Researcher: This site on PLR1, the chloroplastic pyridoxal reductase of Arabidopsis thaliana, mixes aromatic and aliphatic side chains with polar groups, many of them on loops. A binder has to cover the greasy surfaces without stranding polar atoms away from water.

The target sequence is: CSNNTSNITTFKPLKLPLFWPWQKVKMGPLSVSPMGFGTWAWGNQLLWGYQTSMDDQLQQAFELALENGINLFDTADSYGTGRLNGQSERLLGKFIKESQGLKGKQNEVVVATKFAAYPWRLTSGQFVNACRASLDRLQIDQLGIGQLHWSTASYAPLQELVLWDGLVQMYEKGLVRAVGVSNYGPQQLVKIHDYLKTRGVPLCSAQVQFSLLSMGKEQLEIKSICDELGIRLISYSPLGLGMLTGKYSSSKLPTGPRSLLFRQILPGLEPLLLALSEIAKKRGKTMPQVAINWCICKGTVPIPGIKSVRHVEDNLGALGWKLTNDEQLQLEYAAKESPKSMIQNIFQTR

The starting design, a 93-residue minibinder, is: MKIRVEIRVESDDPEVLRYIALLIKWLVEEISKKYGVKVEVEIEERDGELRIRVEIEGDNPEALEKALEELEFRILYLALELGAEVEIRIERE

Co-folded model of the target and the binder:
């Protein structure tokens, strides 16, 4: 106990876990690092400029993450454009297989993938086969987490029940260690939790857009439900597609389609970006490190993208320390003053 | 007042293109209801490409701009989730 913090004894409190990678957090039956990495840029040519000439650097970035204790890597069967369909999973599988640090220990990596709710996936067997195809591309025998990528409740509610049965079968057949969902809103999250619970399948994770640019009423309600039901929230886009990095301004936009979003949102972000910059300077950190640390402070597991060795080096600096409660409140207040925030994915339900 | 949006989507899989077209039709109907604007959609498929022309029309300029902003946000995230290549062009009248 540290009741002495209210007394006048000169006492240096201290050392509690500060989000070091070896201080794993529970995600159902799994133990994962406090931060993971996403592979959505792997094979995305238009939004992220992927070229196969980048593969060696991506592999080096993957190894750096592993060496520093990261064990959670998130992908999806829909990642990769055009001829590169499925490329994200293939690259992750290749890097796991070729890793010297994982030789004989490949099952220590928690691979999370997502299965698209395509309209041609109309039976639970077809959904199970999507999982088998992902395992084949990844060259592994079992996923850490198999996730339904989005809900079909808004337009095909009968399909959704079939997909939920597919998740049950994946778990029962041992194809996944745990199941999760992505882009589920508060009402649908409770429904799938209850459905899976009656069938003996724990829902271990829910993945949504969550960041200082995506923390509105609905996202906070999802977080609250996750806390009540024992579901770990995974935060995607923790840096707002780069808006929280400090790299861009109204006069210095990214190239490509992200410029549309940046033009709409950046002009109103000045209070938040100043707060991030001030805290980063005070703590000797970067703005991305502060933004990611905030997500961890909220009890989520963020999954920033792997794009280069340098980006992974910077993102790893989000670990090993903790924003004070006052710093968290400062950021949240500045975020609420921003006139615009990220709009949610088309697939996120109520 | 009218805003015209041209969206180009590419994929090697014609079933993915058809699904994206259905999702965009659904999206524009939701935006029409939400902002009280008229929306017309034309879709052409040619050789692994969709060309989608959306016209958004209404009397309230603020509603038209909010409808456009939501359309742009949701299309870009749709492309991200489905691994589709997407290009958007906007013309205001």
């Amino acid at each position: 106990c540290s009741n002495n913090t209210s007394n006048i004894t000169t006492f240096k409190p201290l050392k509690l876990p500060l989000f070091w990678p070896w201080q794993k957090v529970k995600m159902g039956p799994l133990s994962v690092s406090p931060m993971g990495f996403g592979t959505w840029a792997w094979g995305n040519q238009l939004l992220w400029g992927y070229q196969t000439s980048m593969d060696d650097q991506l592999q080096q970035a993957f190894e750096l993450a592993l060496e520093n204790g990261i064990n959670l890597f998130d992908t999806a069967d829909s990642y990769g454009t055009g001829r590169l369909n499925g490329q994200s999973e293939r690259l992750l599988g290749k890097f796991i297989k070729e890793s010297q640090g994982l030789k004989g220990k490949q099952n220590e990596v928690v691979v999370a993938t997502k299965f698209a709710a395509y309209p041609w996936r109309l039976t639970s067997g077809q959904f199970v086969n999507a999982c088998r195809a992902s395992l084949d591309r990844l060259q592994i025998d079992q996923l850490g987490i198999g996730q339904l990528h989005w809900s079909t409740a808004s337009y095909a509610p009968l399909q959704e029940l079939v997909l939920w049965d597919g998740l049950v079968q994946m778990y029962e057949k041992g194809l996944v260690r745990a199941v999760g969902v992505s882009n589920y809103g508060p009402q649908q999250l409770v429904k799938i939790h209850d459905y899976l619970k009656t069938r003996g399948v724990p829902l271990c994770s829910a993945q949504v857009q969550f960041s200082l640019l995506s923390m509105g009423k609905e996202q906070l309600e999802i977080k609250s439900i996750c806390d009540e039901l024992g579901i770990r929230l995974i935060s995607y886009s923790p840096l707002g597609l780069g808006m929280l990095t400090g790299k861009y301004s109204s006069s210095k936009l990214p190239t490509g389609p992200r410029s549309l979003l940046f033009r709409q949102i950046l002009p109103g972000l000045e209070p938040l970006l100043l707060a991030l910059s001030e805290i980063a300077k005070k703590r000797g950190k970067t703005m991305p490190q502060v933004a990611i640390n905030w997500c961890i402070c909220k009890g989520t597991v963020p999954i920033p993208g792997i794009k280069s060795v340098r980006h992974v080096e910077d993102n790893l600096g989000a670990l090993g320390w903790k924003l004070t409660n006052d710093e968290q409140l400062q950021l949240e207040y500045a975020a609420k003053e921003s006139p615009k925030s990220m709009i949610q994915n088309i697939f996120q339900t109520r | 007042m009218k805003i015209r949006v041209e969206i180009r989507v590419e994929s090697d899989d014609p079933e993915v293109l058809r699904y994206i077209a259905l999702l965009i039709k659904w999206l524009v109907e939701e935006i029409s209801k939400k902002y009280g604007v008229k929306v017309e959609v034309e879709i052409e498929e040619r050789d692994g490409e969709l060309r989608i022309r959306v016209e958004i029309e209404g009397d309230n300029p603020e509603a038209l701009e909010k409808a456009l902003e939501e359309l742009e946000f949701r299309i870009l995230y749709l492309a991200l989730e489905l691994g589709a290549e997407v290009e958007i062009r906007i013309e205001r009248e």

How do they meet?

Modeller: The binder's second helix supplies most of the interface, helped by its first helix, a loop and its fourth strand. All structures and binding changes here are computed predictions, not measurements. Each step mutates the current lead, the best design so far.

Researcher: What is the verdict on Glu72→Met + Leu76→Met?

Modeller: Beneficial in the prediction, so this becomes the current lead. Both sit on the second helix. Position 72 trades a hydrogen bond to target Gln264 for packing against Leu260, while position 76 keeps target Pro257 and exchanges Leu261 for Leu47. Covering more nonpolar surface plausibly helps, though neither mutation can be credited alone.

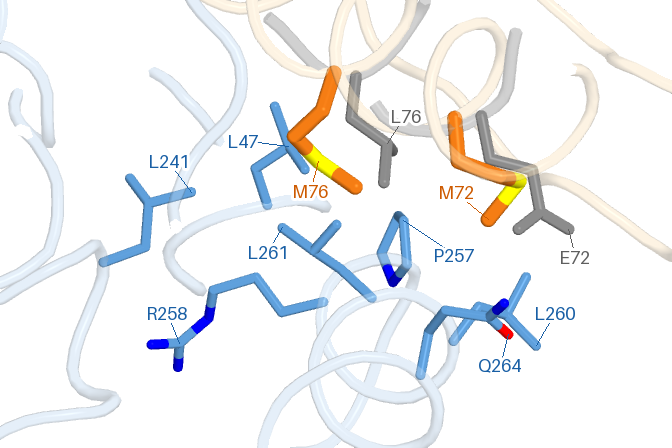
Glu72→Met + Leu76→Met, with old side chains in gray, new ones in orange, and target residues including Leu47, Pro257, Leu260 and Gln264 in blue. In every panel, a dashed line is a polar contact in that particular model; the text counts only contacts that most of the models share.

Researcher: Does Met72→Leu + Phe73→Tyr make it a weaker binder?

Modeller: Not weaker; slightly stronger, as modelled, and both mutations carry forward. Leu72 rests on target Leu260 as the methionine does. Tyr73 gives up target Ile265 but meets Gln344 and hydrogen-bonds to Gln209 and the Ile343 backbone. The added hydroxyl thus has polar partners nearby, although the small gain could come from either mutation.

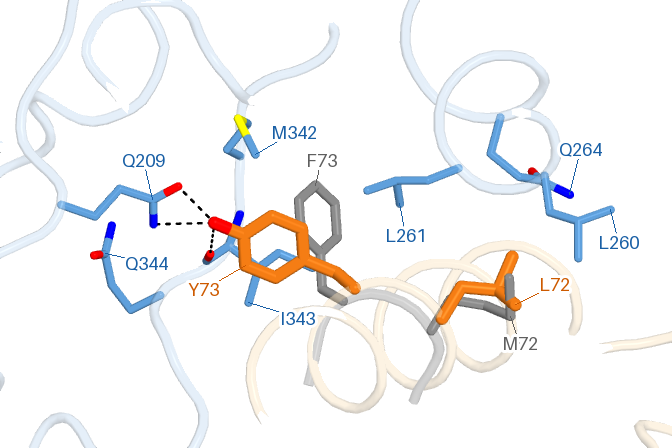
Met72→Leu + Phe73→Tyr beside target Gln209, Leu260, Leu261 and Ile343.

Researcher: Does Tyr73→Phe + Glu81→Gln weaken or strengthen the grip?

Modeller: It weakens the predicted grip, and the lead stands. Phe73 loses the tyrosine's hydrogen bonds and returns to target Ile265. Near the end of the second helix, Glu81 hydrogen-bonds to target His149, Asn183 and Asn345; of those bonds, glutamine keeps only the one to Asn345. Both carboxylate oxygens accept hydrogen bonds, whereas an amide replaces one with a donor, which may suit this polar cluster less well.

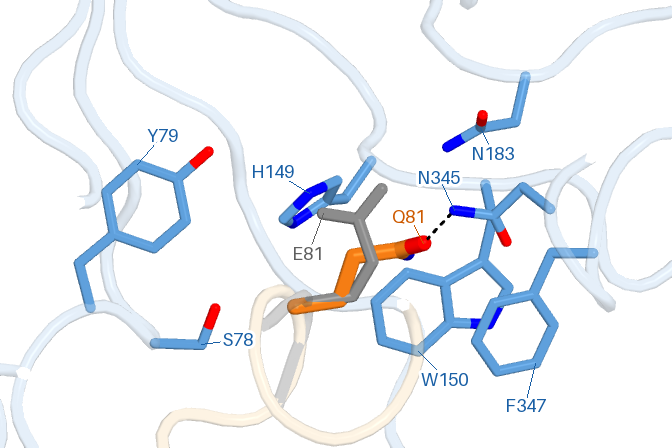
Glu81→Gln among target Ser78, His149, Asn183 and Asn345.

Researcher: Your verdict on Leu23→Ile + Tyr73→Phe?

Modeller: Neutral by prediction, so the lead is unchanged. On the first helix, either isomer at position 23 lies against target Phe347. Phe73 again trades hydrogen bonds for contact with target Ile265, suggesting that those bonds are dispensable.

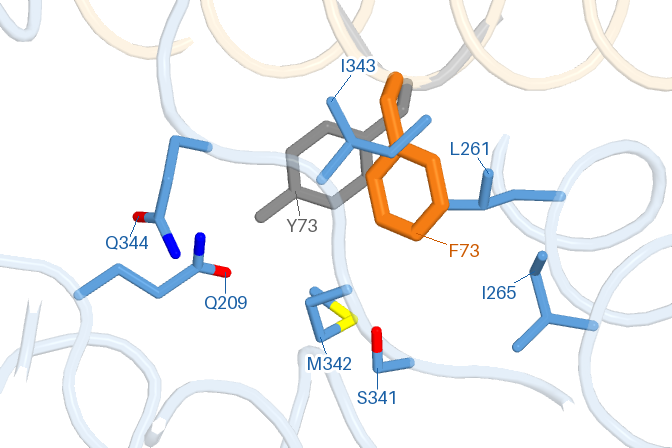
Tyr73→Phe with target Gln209, Leu261, Ile265 and Ile343.

Researcher: Is the binder weaker with Tyr73→Phe + Leu78→Phe?

Modeller: Yes, it is predicted to be far weaker, and the pair is dropped. The binder's Leu78, on the second helix, touches target Ile346 and Phe347, but phenylalanine keeps only Ile346. Position 73 also loses target Met342 and Ile343, which it retains in the other Phe73 variants so far. I infer that the bulky ring at 78 disturbs how the helix sits.

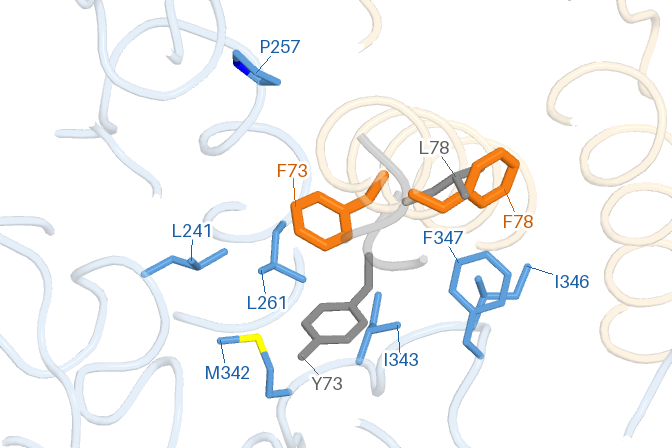
Tyr73→Phe + Leu78→Phe near target Leu241, Leu261, Ile346 and Phe347.

Researcher: Which way does Arg18→Glu + Tyr73→Phe move the grip?

Modeller: It strengthens the modelled grip slightly, giving a new lead. Position 18, on the first helix, has no lasting contact with the target as either residue. Phe73 sheds the hydrogen bonds and nestles among target Leu261, Ile265, Met342 and Ile343, a fitting setting for a nonpolar ring. Since the same mutation appears in neutral and poorer variants, these contacts don't settle the source of the gain.

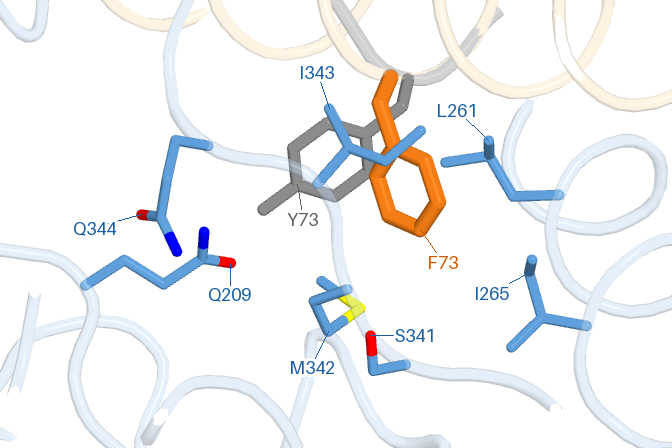
Tyr73→Phe amid target Leu261, Ile265, Met342 and Ile343.

Researcher: What is the verdict on Glu18→Arg + Tyr77→Phe?

Modeller: Detrimental to computed binding, so neither is kept. Position 18 still has no steady partner. On the second helix, Tyr77 hydrogen-bonds to target Gln209 and Ser237. Phenylalanine preserves much of the ring packing but cannot make those bonds, so the missing hydroxyl is the likelier cause.

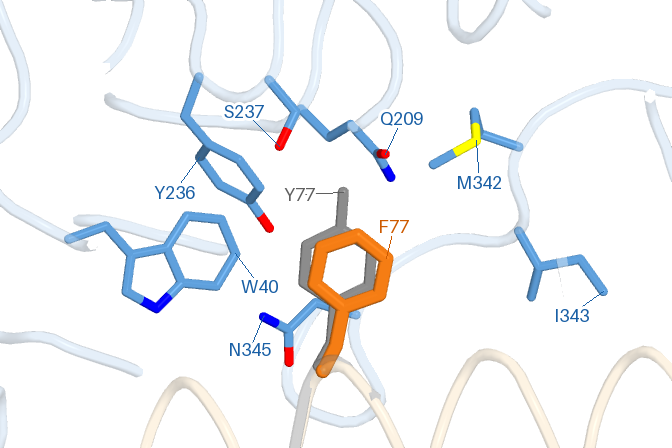
Tyr77→Phe beside target Trp40, Gln209, Tyr236 and Ser237.

Researcher: Does Glu18→Arg + Glu70→Met make a weaker binder?

Modeller: No, a stronger one in the prediction, and it becomes the current lead. The restored Arg18 makes no stable contact. Position 70, on the second helix, leans on target Ile343 before and after. The partner is unchanged, but methionine offers it a nonpolar surface without bringing a charge alongside, which may account for the improvement.

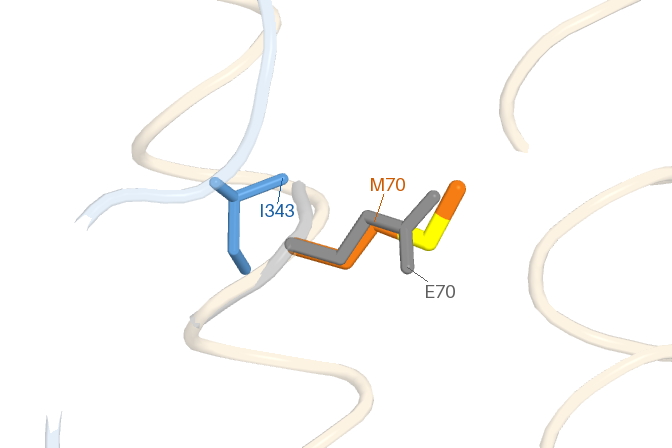
Glu70→Met next to target Ile343.

Researcher: Does Lys66→Leu + Met70→Glu loosen or tighten the grip?

Modeller: It loosens the predicted grip greatly, so the lead stays. Earlier on the second helix, Leu66 reaches target Gln264, where lysine has no steady contact. Glu70 still meets target Ile343, but the binder's Glu65 loses its hydrogen bond to target Gln264. The result fits a preference for methionine at 70, although Leu66 may share the blame.

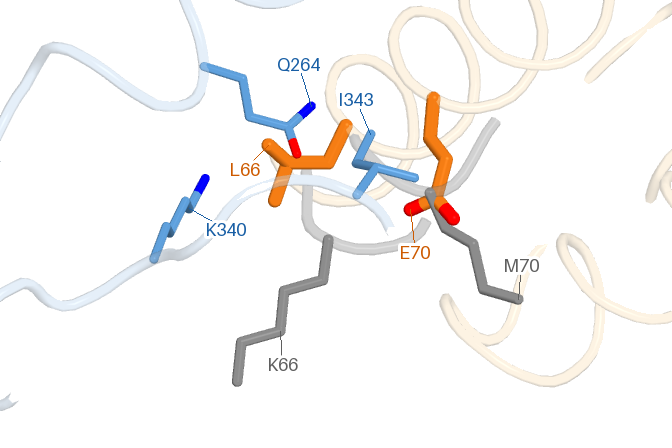
Lys66→Leu + Met70→Glu with target Gln264, Lys340 and Ile343.

Researcher: Verdict on Tyr19→Phe alone?

Modeller: Neutral as computed, and the lead keeps tyrosine. This first-helix residue lies against target Tyr118 and Pro119 and hydrogen-bonds to Trp150 and Tyr155. Phenylalanine replaces those bonds with packing on target Trp150, Tyr155 and Phe347. In such an aromatic neighbourhood, the extra ring contacts may offset the lost hydroxyl.

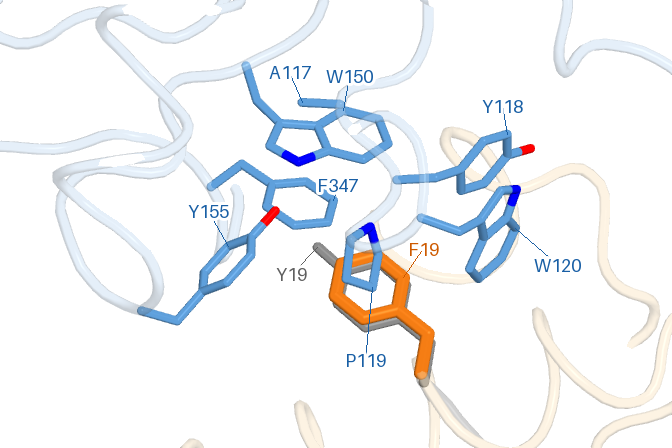
Tyr19→Phe among target Tyr118, Pro119, Trp150 and Tyr155.

Researcher: Would Val9→Ile + Glu15→Arg + Leu78→Met make it weaker?

Modeller: Not weaker, just about equivalent in the model, so none is adopted. Position 9, on the first strand, has no persistent target contact. Position 15, on the first helix, rests on target Trp120 with either charge, perhaps through its methylene groups. Position 78 shifts from target Phe347 to Ile346, and flexible methionine seems easier to accommodate there than a rigid ring.

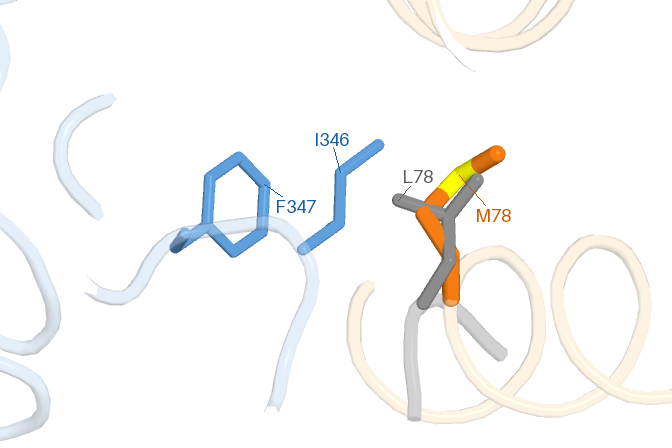
Leu78→Met beside target Ile346 and Phe347.

Researcher: Does Met70→Glu + Tyr77→Trp weaken or strengthen the hold?

Modeller: It weakens the expected hold greatly, and both are discarded. Trp77 loses the hydrogen bonds to target Gln209 and Ser237, along with packing on Trp40, Leu241 and Met342. The larger indole probably cannot sit as tyrosine does. Glu70 also returns a charge beside target Ile343, so both mutations may contribute.

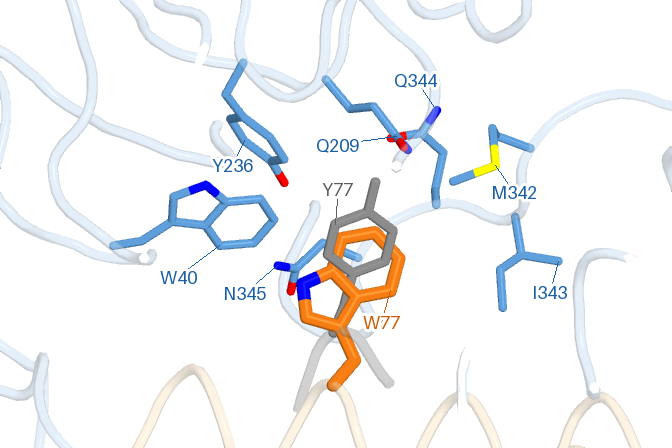
Tyr77→Trp with target Trp40, Gln209, Tyr236 and Asn345.

Researcher: What is the verdict on Met76→Leu + Leu80→Ile + Glu85→Asp?

Modeller: Slightly beneficial in the prediction, and all three enter the lead. Leu76 keeps target Pro257 and Leu261 but releases Leu47. A helical turn along, Ile80 keeps target Trp40 and Leu47 but releases Trp48. On the fourth strand, Asp85 retains hydrogen bonds to target Thr81 and the Leu46 backbone while losing Gln45. These contact losses don't explain the gain.

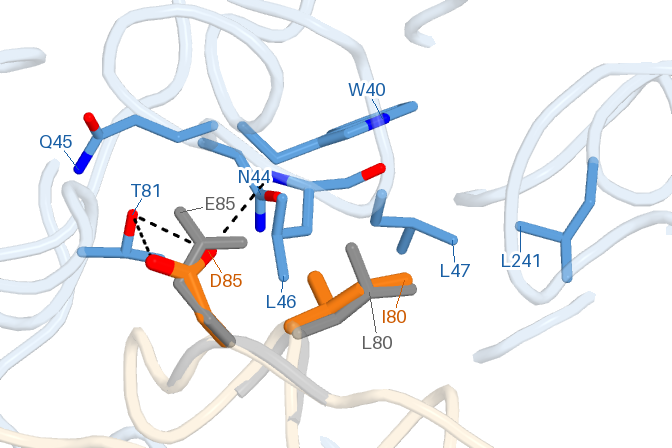
Leu80→Ile + Glu85→Asp near target Trp40, Leu46, Leu47 and Thr81.

Researcher: On this lead, does Tyr19→Phe make a weaker binder?

Modeller: No, predicted binding is about equal, and Tyr19 stays. Its hydrogen bonds to target Trp150 and Tyr155 again give way to broader aromatic packing that includes Phe347. The same result in two backgrounds suggests that the hydroxyl is optional here.

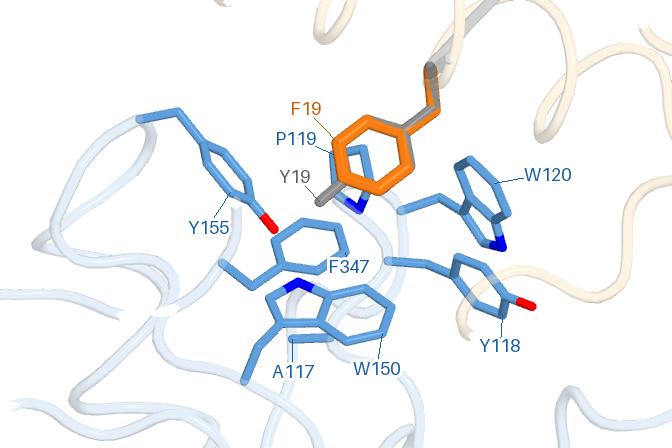
Tyr19→Phe facing target Tyr118, Trp150, Tyr155 and Phe347.

Researcher: What does Glu69→Leu + Tyr77→Leu + Gly83→Gln do to the grip?

Modeller: It weakens the computed grip, leaving the lead in place. On the second helix, Leu69 keeps its neighbours but forfeits the salt bridge to target Lys340. Leu77 loses the tyrosine's hydrogen bonds and touches only target Asn345. In a binder loop, Gly83 merely grazes the target, whereas glutamine hydrogen-bonds to target Asn44 and the backbones of Trp40 and Gly80. Those additions apparently fail to repay the losses, though their own effect isn't isolated.

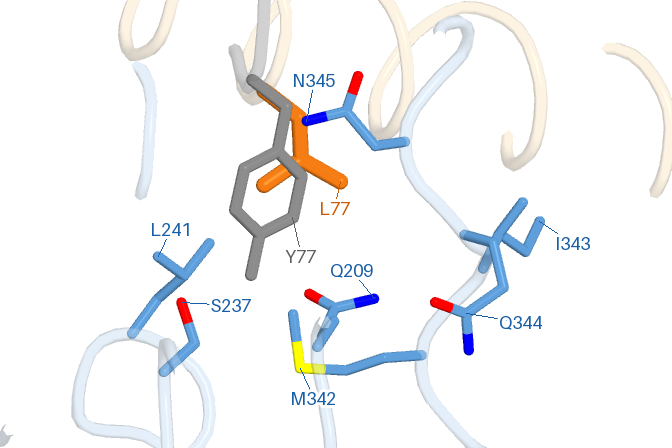
Tyr77→Leu among target Gln209, Ser237, Leu241 and Asn345.

Researcher: Your verdict on Met1→Ser + Trp26→Arg?

Modeller: Neutral as modelled, so neither carries forward. The binder's first residue makes no steady target contact either way. On the first helix, Trp26 lies against target Ser154 and Ile346, while arginine moves to Tyr155. One modest patch of contact seems to substitute for another.

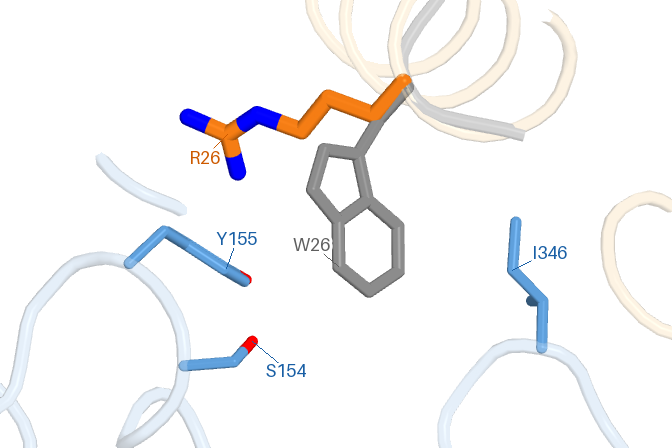
Trp26→Arg near target Ser154, Tyr155 and Ile346.

Researcher: Is it a weaker binder with Glu15→Arg + Trp26→Arg?

Modeller: Not weaker, just comparable in predicted strength, and the lead holds. Arg15 keeps the glutamate's contact with target Trp120. Arg26 leaves target Ile346, leans on Tyr155 and hydrogen-bonds to Ser154. This part of the interface appears to tolerate positive charge without rewarding it.

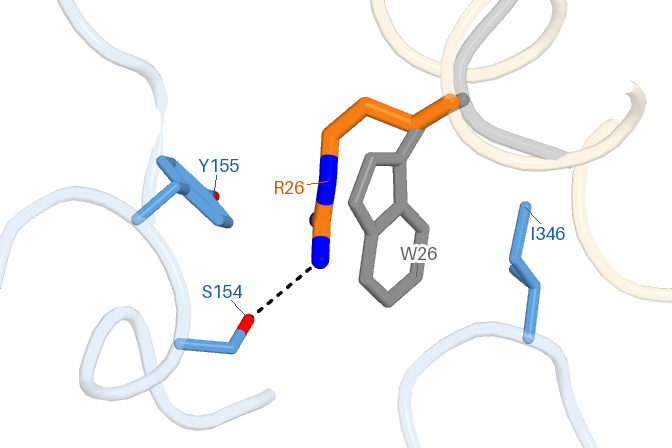
Trp26→Arg alongside target Ser154, Tyr155 and Ile346.

Researcher: Which design comes out best overall?

Modeller: The lead from the Met76→Leu + Leu80→Ile + Glu85→Asp step. It is predicted to bind far better than the start, with a confidently modelled interface. Positions 18, 73 and 76 are back to their original residues, so the net change is Glu70→Met + Glu72→Leu + Leu80→Ile + Glu85→Asp.

Its sequence is: MKIRVEIRVESDDPEVLRYIALLIKWLVEEISKKYGVKVEVEIEERDGELRIRVEIEGDNPEALEKALEMLLFRILYLAIELGADVEIRIERE

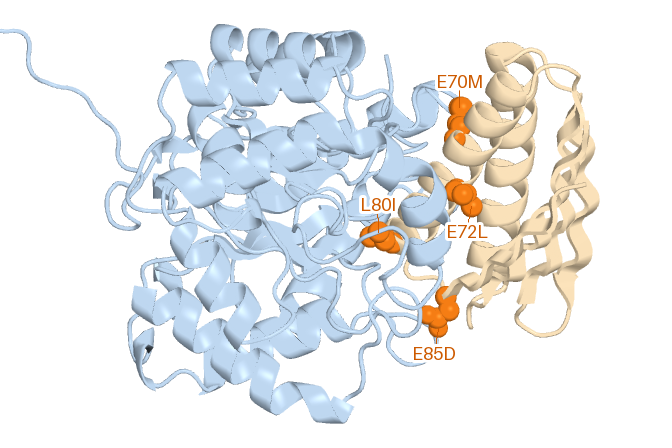
The whole final complex, with the target pale blue, the binder pale orange and side chains that differ from the start as orange spheres.

Researcher: What does this target want from a binder?

Modeller: The predictions favor a second helix that surrounds specific polar contacts with nonpolar packing. The polar anchors appear to be Tyr77, reaching target Gln209 and Ser237, and Glu81, reaching target His149, Asn183 and Asn345. Around them, the favored design puts methionine at 70 against target Ile343, leucines at 72 and 76 along target Pro257, Leu260 and Leu261, an aromatic ring at 73, and a branched aliphatic residue at 80 against target Trp40 and Leu47. Acidic residues at 69 and 85 meet target Lys340 and Thr81, respectively.

On the first helix, either tyrosine or phenylalanine serves at 19, and positions 15 and 26 tolerate arginine. The predictions argue against phenylalanine, tryptophan or leucine at 77, an amide at 81, a bulky ring at 78 and a return to glutamate at 70. Each of those cautions is inferred from combined mutations, with the most repeated support for keeping Tyr77.